The target is an IBR domain-containing protein from Polyporales.

Target sequence: MIVVNDFMFCKQHGSEYCHLCTCDHRDGNNHVLDLYNTFADNVEESGFSLEERTPLNAYSYGAVPVRRGSEDYKCTTHGTKDCERCFDWVGIVRREVQEAETQERWLERRRRYFERVDRD

Starting minibinder sequence: SSSSSKDEMLANVIRILAIFVKKAKKDIAAIEGLIKQAKKLKKKVKGSKNEKEFKKDIDNLIRILRRMLKKAKSQ

The predicted pose of the binder on its target:
Amino acid sequence: MIVVNDFMFCKQHGSEYCHLCTCDHRDGNNHVLDLYNTFADNVEESGFSLEERTPLNAYSYGAVPVRRGSEDYKCTTHGTKDCERCFDWVGIVRREVQEAETQERWLERRRRYFERVDRD
Amino acid sequence: SSSSSKDEMLANVIRILAIFVKKAKKDIAAIEGLIKQAKKLKKKVKGSKNEKEFKKDIDNLIRILRRMLKKAKSQ
Repeated sequence: MIVVNDFMFCKQHGSEYCHLCTCDHRDGNNHVLDLYNTFADNVEESGFSLEERTPLNAYSYGAVPVRRGSEDYKCTTHGTKDCERCFDWVGIVRREVQEAETQERWLERRRRYFERVDRD
Repeated sequence: SSSSSKDEMLANVIRILAIFVKKAKKDIAAIEGLIKQAKKLKKKVKGSKNEKEFKKDIDNLIRILRRMLKKAKSQ
């Protein structure tokens, strides 16, 4: 297990969810997300399941060891340890939730529109 | 190392909780929310290898948070 900006990933593949490593770090990382939301005074009450969210991959976001053999990770873009811009995990998950809610509202408005047109 | 993965997860979450306890200062809503999260985490440590140590760490954080809450409400 590796830790990149407070989130946990498998060491071999950099993934939150890995069939080969038989791991799913989303449960632990959802606890970290809960702490961030609690501190930000923002309790997200959504129908979107955090258990169904897209697994993150730290290596896909450019995480590399600070040095050979280091347990600390930096971004390839800025060279910053635990870069809050490159590894904004909380922001990425929040955007997924917002996009899912927006899509649900759009589909509901479209359904109501066609129901009205069909009546007339 | 599969037997230690739960303990590594719990150690990381407790470390982050301690950071947020320090950051909460006098914010009553944050302090109360962190107490709830600490109690939730305390239930999760059941069955871990270091269950007793983790329970002690979390209980200490809850005691700190309760003192902070009392101070914040008295001001």

All structures and outcomes here are computed predictions, not laboratory measurements.

## Design 1: Lys23 and Lys70

The first binder replacements are Lys23 to Leu and Lys70 to Ala. Lys23 rests against target Phe39, while Lys70, in helix 3, has no steady contact. The pair is expected to hurt greatly. No reliable binding pose emerges to explain why, and the starting sequence remains the current lead.

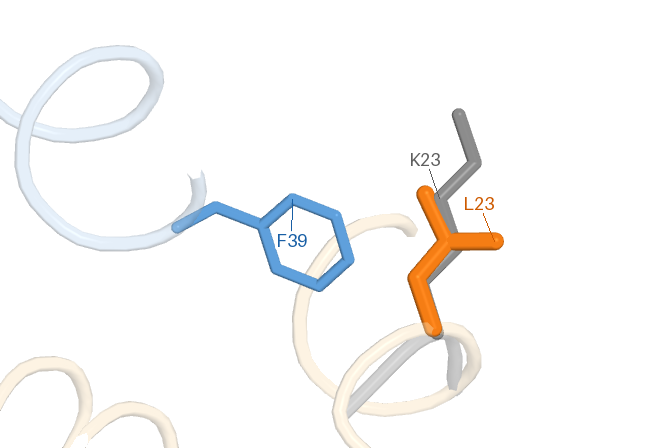
Lys23 to Leu near target Phe39, overlaid on the earlier pose, with the old side chain gray, the new one orange and target residues blue. Here and below, any dashes link polar atoms that lie close in one sampled model; the discussion ignores those that don't recur across predictions.

## Design 2: Asn12 and Ile16

Asn12 to Glu and Ile16 to Leu alter binder helix 1. Asn12 touches target Val3 and Met8 and hydrogen-bonds to the Asp6 backbone; Ile16 meets target Asp6, Val32 and Leu35. These replacements are expected to hurt severely. The binder cannot be placed confidently, possibly because Glu12 repels target Asp6.

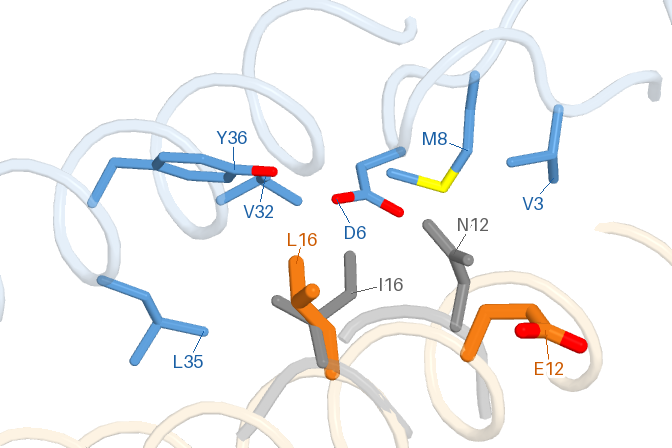
Asn12 to Glu and Ile16 to Leu, overlaid on the earlier pose near target Asp6, Met8 and Leu35.

## Design 3: Lys23 and Lys40

Lys23 to Met changes a contact with target Phe39, and Lys40 to Ser removes a helix 2 side chain that touches target His31 and salt-bridges to Asp34. Together they are expected to hurt badly. The pose is unresolved, though losing the salt bridge is a plausible cost.

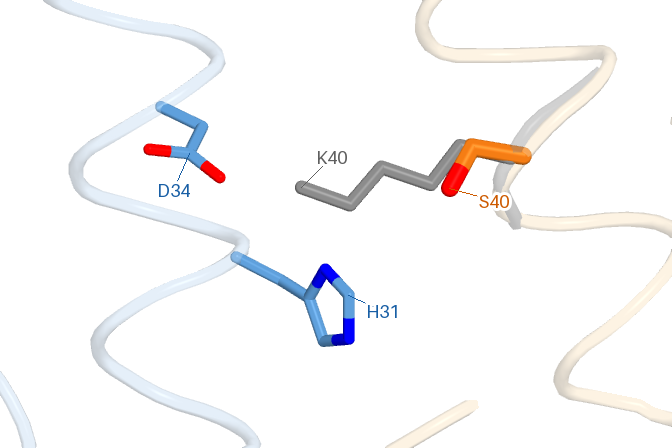
Lys40 to Ser, overlaid on the earlier pose near target His31 and Asp34.

## Design 4: Ser3 and Ile19

Ser3 to Leu, in a loop, and Ile19 to Arg, in helix 1, replace residues without steady target contacts. Expected to help greatly, they form the new current lead. Arg19 salt-bridges to target Asp6 and hydrogen-bonds to target Tyr36, and binder Leu34 gains contact with target Phe39. Leu3 stays unengaged, so the long, positive arginine is the likelier contributor.

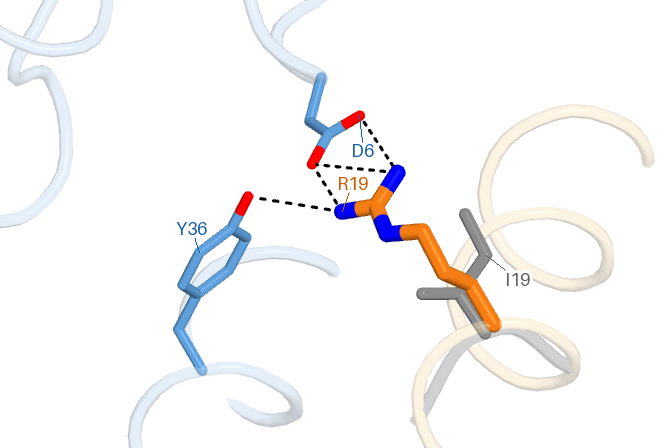
Ile19 to Arg beside target Asp6 and Tyr36.

## Design 5: Ile16 and Ala30

Ile16 to Val shortens a side chain touching target Asp6, Val32 and Leu35, while Ala30 to Val enlarges one against target Phe39. The combination is expected to help and is carried forward. Val16 keeps target Asp6 and Leu35, and Val30 keeps Phe39. Binder Gln37 gains target Thr38, while binder Leu34 leaves Phe39. The helices may fit more snugly, but neither replacement is isolated.

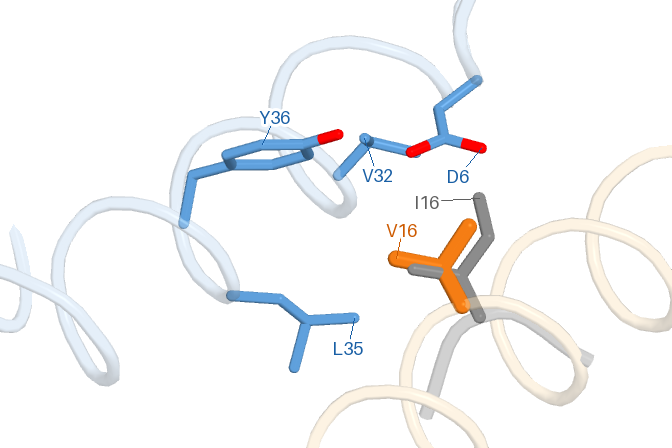
Ile16 to Val among target Asp6, Val32, Leu35 and Tyr36.

## Design 6: Ala18 and Lys23

In helix 1, Ala18 to Lys changes a position without steady contacts, and Lys23 to Leu changes one against target Phe39. This design is expected to help and becomes the current lead. Lys18 finds no partner, while Leu23 meets Phe39, whose ring may suit a nonpolar neighbor. Leu23 fares poorly in design 1, so its value may depend on the accompanying replacements.

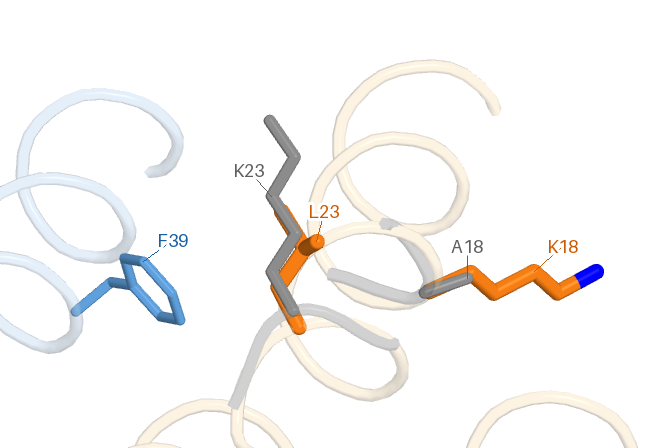
Lys23 to Leu and Ala18 to Lys, with target Phe39.

## Design 7: Asn12 and Arg19

Asn12 to Arg and Arg19 to Met replace two partners of target Asp6, one bonded to its backbone and one paired with its charge. The change is expected to hurt substantially. No dependable pose results, perhaps because methionine cannot form the salt bridge and arginine crowds position 12.

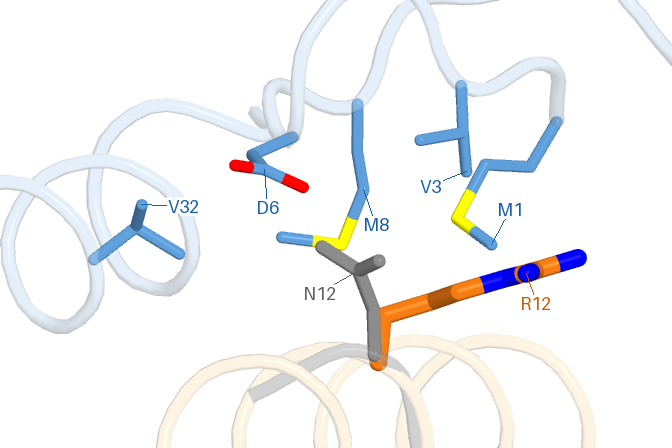
Asn12 to Arg near target Val3, Asp6 and Met8.

## Design 8: Leu34 and Gln37

Binder helix 2 receives Leu34 to Thr and Gln37 to Lys. Both original residues touch target Thr38, and Gln37 also touches target Leu35. The replacements are expected to hurt greatly. Although Lys37 salt-bridges and hydrogen-bonds to target Asp34, Thr34 only grazes Thr38 and binder Leu23 loses target Phe39. The new bonds apparently cannot offset the lost packing.

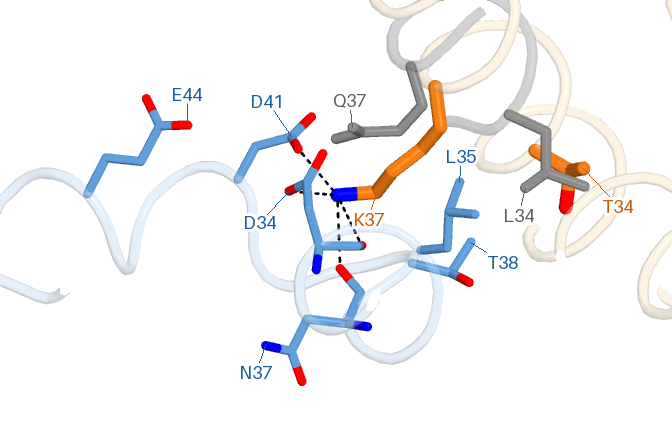
Leu34 to Thr and Gln37 to Lys opposite target Asp34, Leu35 and Thr38.

## Design 9: Val16 and Arg19

Val16 to Ile and Arg19 to Ile restore two starting residues. In the current lead, Val16 touches target Asp6, Val32 and Leu35, and Arg19 bonds to target Asp6 and Tyr36. Reverting is expected to hurt sharply. Ile16 keeps the same partners but Ile19 has none, which points to the lost arginine.

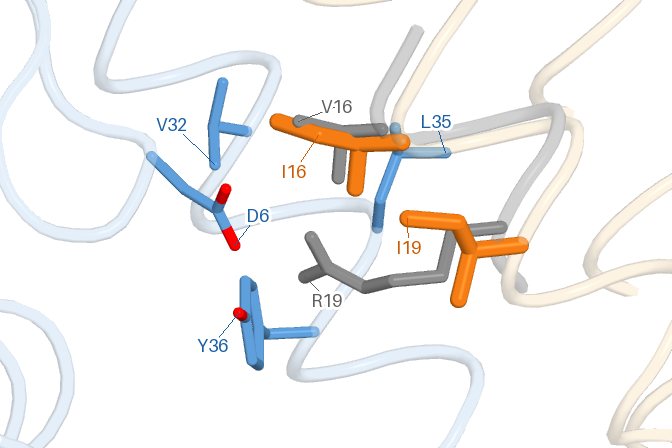
Val16 to Ile and Arg19 to Ile near target Asp6, Val32, Leu35 and Tyr36.

## Design 10: Leu17 and Val30

Leu17 to Ala and Val30 to Ala trim side chains lying against target Leu35 and Phe39, respectively. This is expected to hurt severely. The binder shifts: Ala17 merely brushes target Leu107, Ala30 has no steady partner, and contacts with target Met1, Val3 and Phe39 drop away. The missing hydrophobic bulk probably helps hold the helices in place.

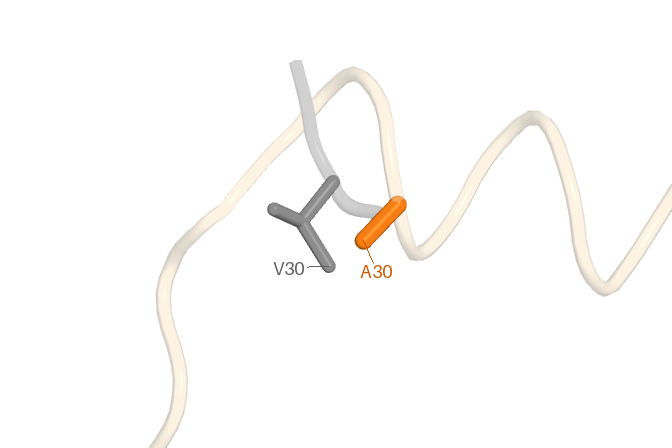
Val30 to Ala, with the old binder overlaid on the new pose and no target residue close enough to draw.

## Design 11: Val13 and Ala29

Val13 to Thr adds a hydroxyl where helix 1 meets target His31, and Ala29 to Val enlarges a residue skimming target Asn42. Though modest chemically, the pair is expected to hurt greatly. Thr13 only grazes target Gly28, His31, Val32 and Leu35, and Val29 has no steady contact. Position 13 may need a nonpolar side chain.

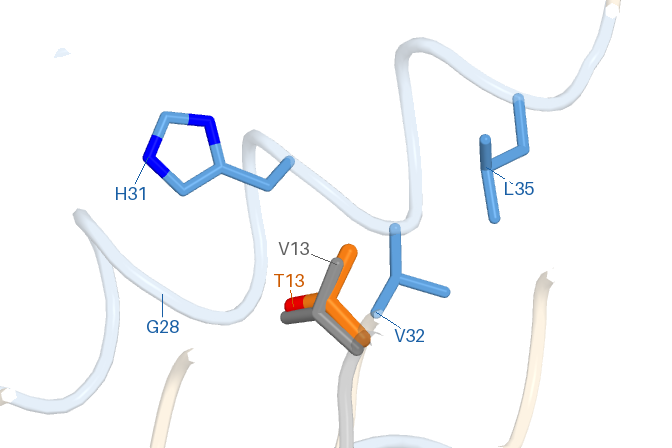
Val13 to Thr near target Gly28, His31, Val32 and Leu35.

## Design 12: Phe20 and Leu34

Phe20 to Tyr modifies a ring nestled among target Leu35, Tyr36 and Phe39, and Leu34 to Arg replaces a contact with target Thr38. The design is expected to hurt badly. Tyr20 retains only Tyr36, and Arg34 hydrogen-bonds to the Leu35 backbone. Binder Leu23 and Val30 lose Phe39, and binder Arg19 loses Tyr36, suggesting that added polarity disrupts this hydrophobic cluster.

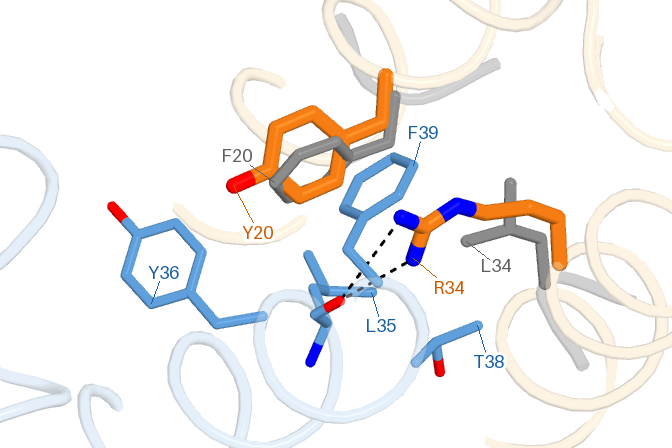
Phe20 to Tyr and Leu34 to Arg around target Leu35, Tyr36, Thr38 and Phe39.

## Design 13: Arg19 and Ala29

Arg19 to Ile replaces the partner of target Asp6 and Tyr36, while Ala29 to Gln lengthens a residue in faint contact with target Asn42. Jointly they are expected to hurt substantially. Neither new residue engages the target steadily, again implicating the loss of arginine's polar bonds.

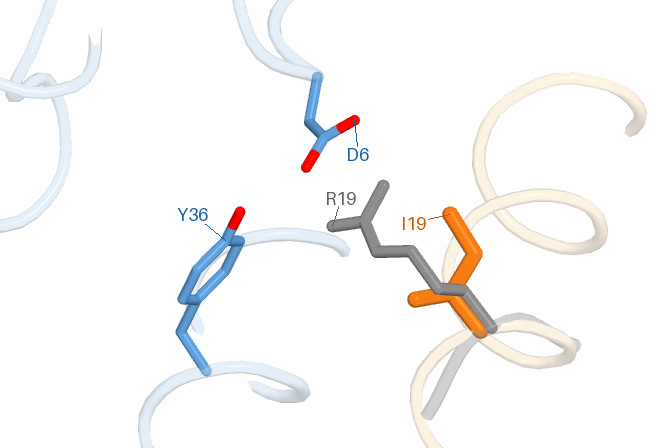
Arg19 to Ile beside target Asp6 and Tyr36.

## Design 14: Phe20 and Asp27

Phe20 to Trp enlarges the ring against target Leu35, Tyr36 and Phe39, and Asp27 to Tyr changes a binder loop residue without steady contacts. This pairing is expected to hurt severely. Tryptophan may be too bulky, but without a reliable pose the cause is uncertain.

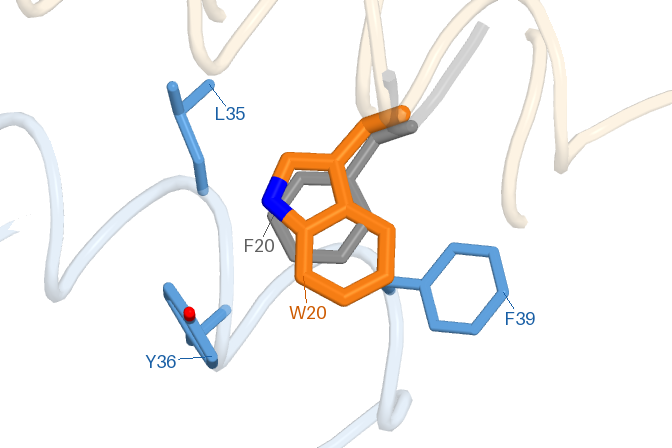
Phe20 to Trp near target Leu35, Tyr36 and Phe39.

## Design 15: Arg15 and Asp27

Arg15 to Asp reverses a charge paired with target Asp6, alongside Asp27 to Tyr in the binder's loop. The two are expected to hurt greatly. No confident placement is found, and repulsion between binder Asp15 and target Asp6 may contribute. Tyr27 is also present in design 14, so it cannot be cleared.

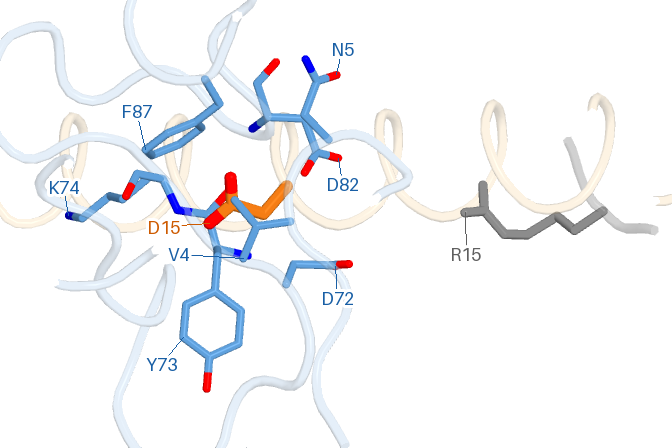
Arg15 to Asp, overlaid on the earlier pose, with target residues including Val4, Asn5 and Lys74.

## Design 16: Asn12 and Ala24

Asn12 to Leu replaces the amide bonded to the target Asp6 backbone, and Ala24 to Ile enlarges a residue just reaching target Phe39. These replacements are expected to hurt sharply. Leu12 contacts target Asp6, Met8 and Val32, and Ile24 meets Phe39, but the backbone bond and binder Arg15's salt bridge disappear. Binder Asp27 also approaches the like-charged target Asp41. These polar costs probably outweigh the new packing.

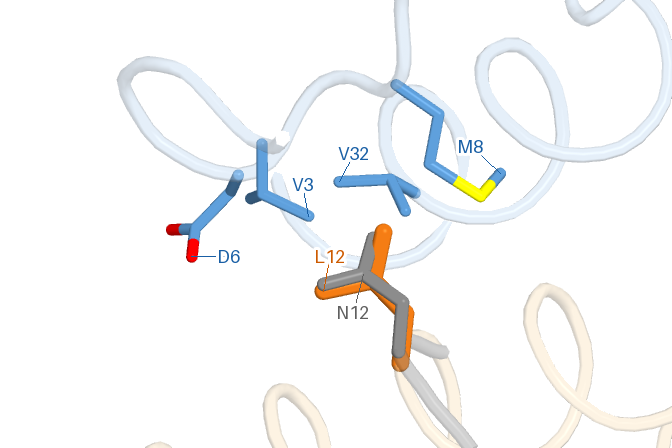
Asn12 to Leu among target Val3, Asp6, Met8 and Val32.

## Design 17: Arg19 and Gln37

Arg19 to Ile accompanies Gln37 to His. Arg19 bonds to target Asp6 and Tyr36, and Gln37 lies against target Leu35 and Thr38. The combination is expected to hurt badly. His37 touches target Asp34 and Leu35 and hydrogen-bonds to Thr38, which binder Leu34 loses. Ile19 again has no steady partner, the likelier cause given designs 9 and 13.

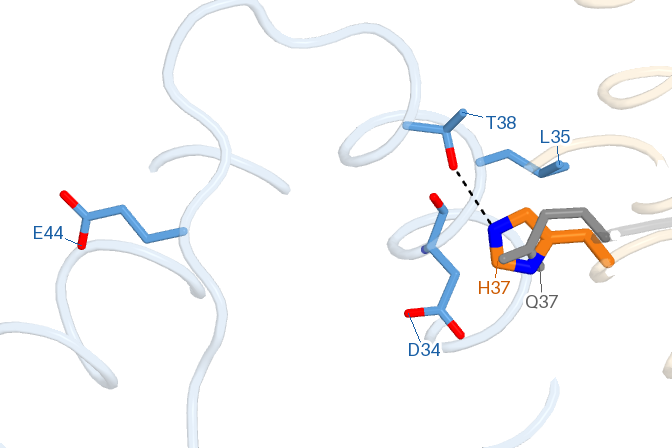
Gln37 to His near target Asp34, Leu35 and Thr38.

## Design 18: Met9 and Phe20

Met9 to Gln alters a contact with target Met8 and Gly28, and Phe20 to Leu removes the ring against target Leu35, Tyr36 and Phe39. The design is expected to hurt, though less than the other setbacks. Gln9 keeps Met8 and trades Gly28 for a hydrogen bond to target His25. Leu20 no longer reaches Tyr36, which may explain part of the decline.

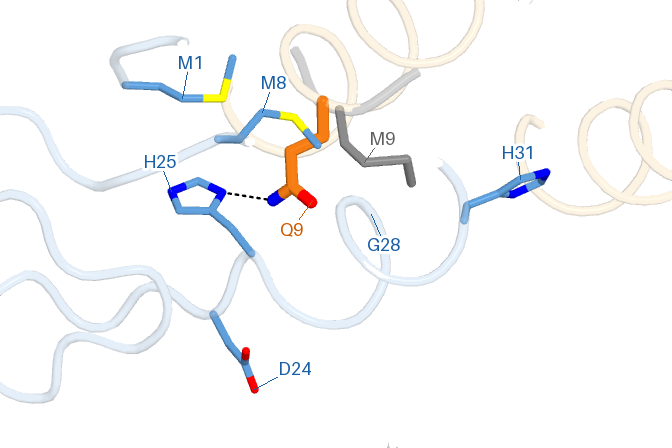
Met9 to Gln near target Met8, His25 and Gly28.

## The best design and what the target favors

Design 6 is the best overall and is predicted to be far better than the start. It carries Ser3 to Leu, Ile16 to Val, Ala18 to Lys, Ile19 to Arg, Lys23 to Leu and Ala30 to Val.

Final sequence: SSLSSKDEMLANVIRVLKRFVKLAKKDIAVIEGLIKQAKKLKKKVKGSKNEKEFKKDIDNLIRILRRMLKKAKSQ

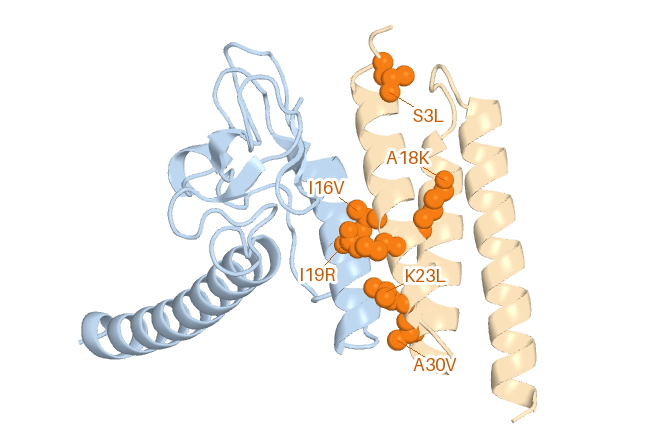
The final complex, with the target pale blue, the binder pale orange and side chains that differ from the start as orange spheres.

Because every design changes two residues, preferences at single positions are inferences. Around target Asp6, the predictions favor binder Asn12 for the backbone hydrogen bond and Arg15 and Arg19 for salt bridges, with Arg19, which also reaches target Tyr36, the best supported. Along the target helix from His31 to Phe39, they favor nonpolar binder residues: valine at 13, 16 and 30, leucine at 17, 23 and 34, and phenylalanine at 20. Binder Met9 and Gln37 add packing, while Lys40 and Lys44 pair with target Asp34 and Asp27.

The predictions argue against placing acidic residues near target Asp6, removing the arginines there, making the hydrophobic face polar, or trimming it to alanine. They also favor keeping existing packing over trading it for a new hydrogen bond or salt bridge.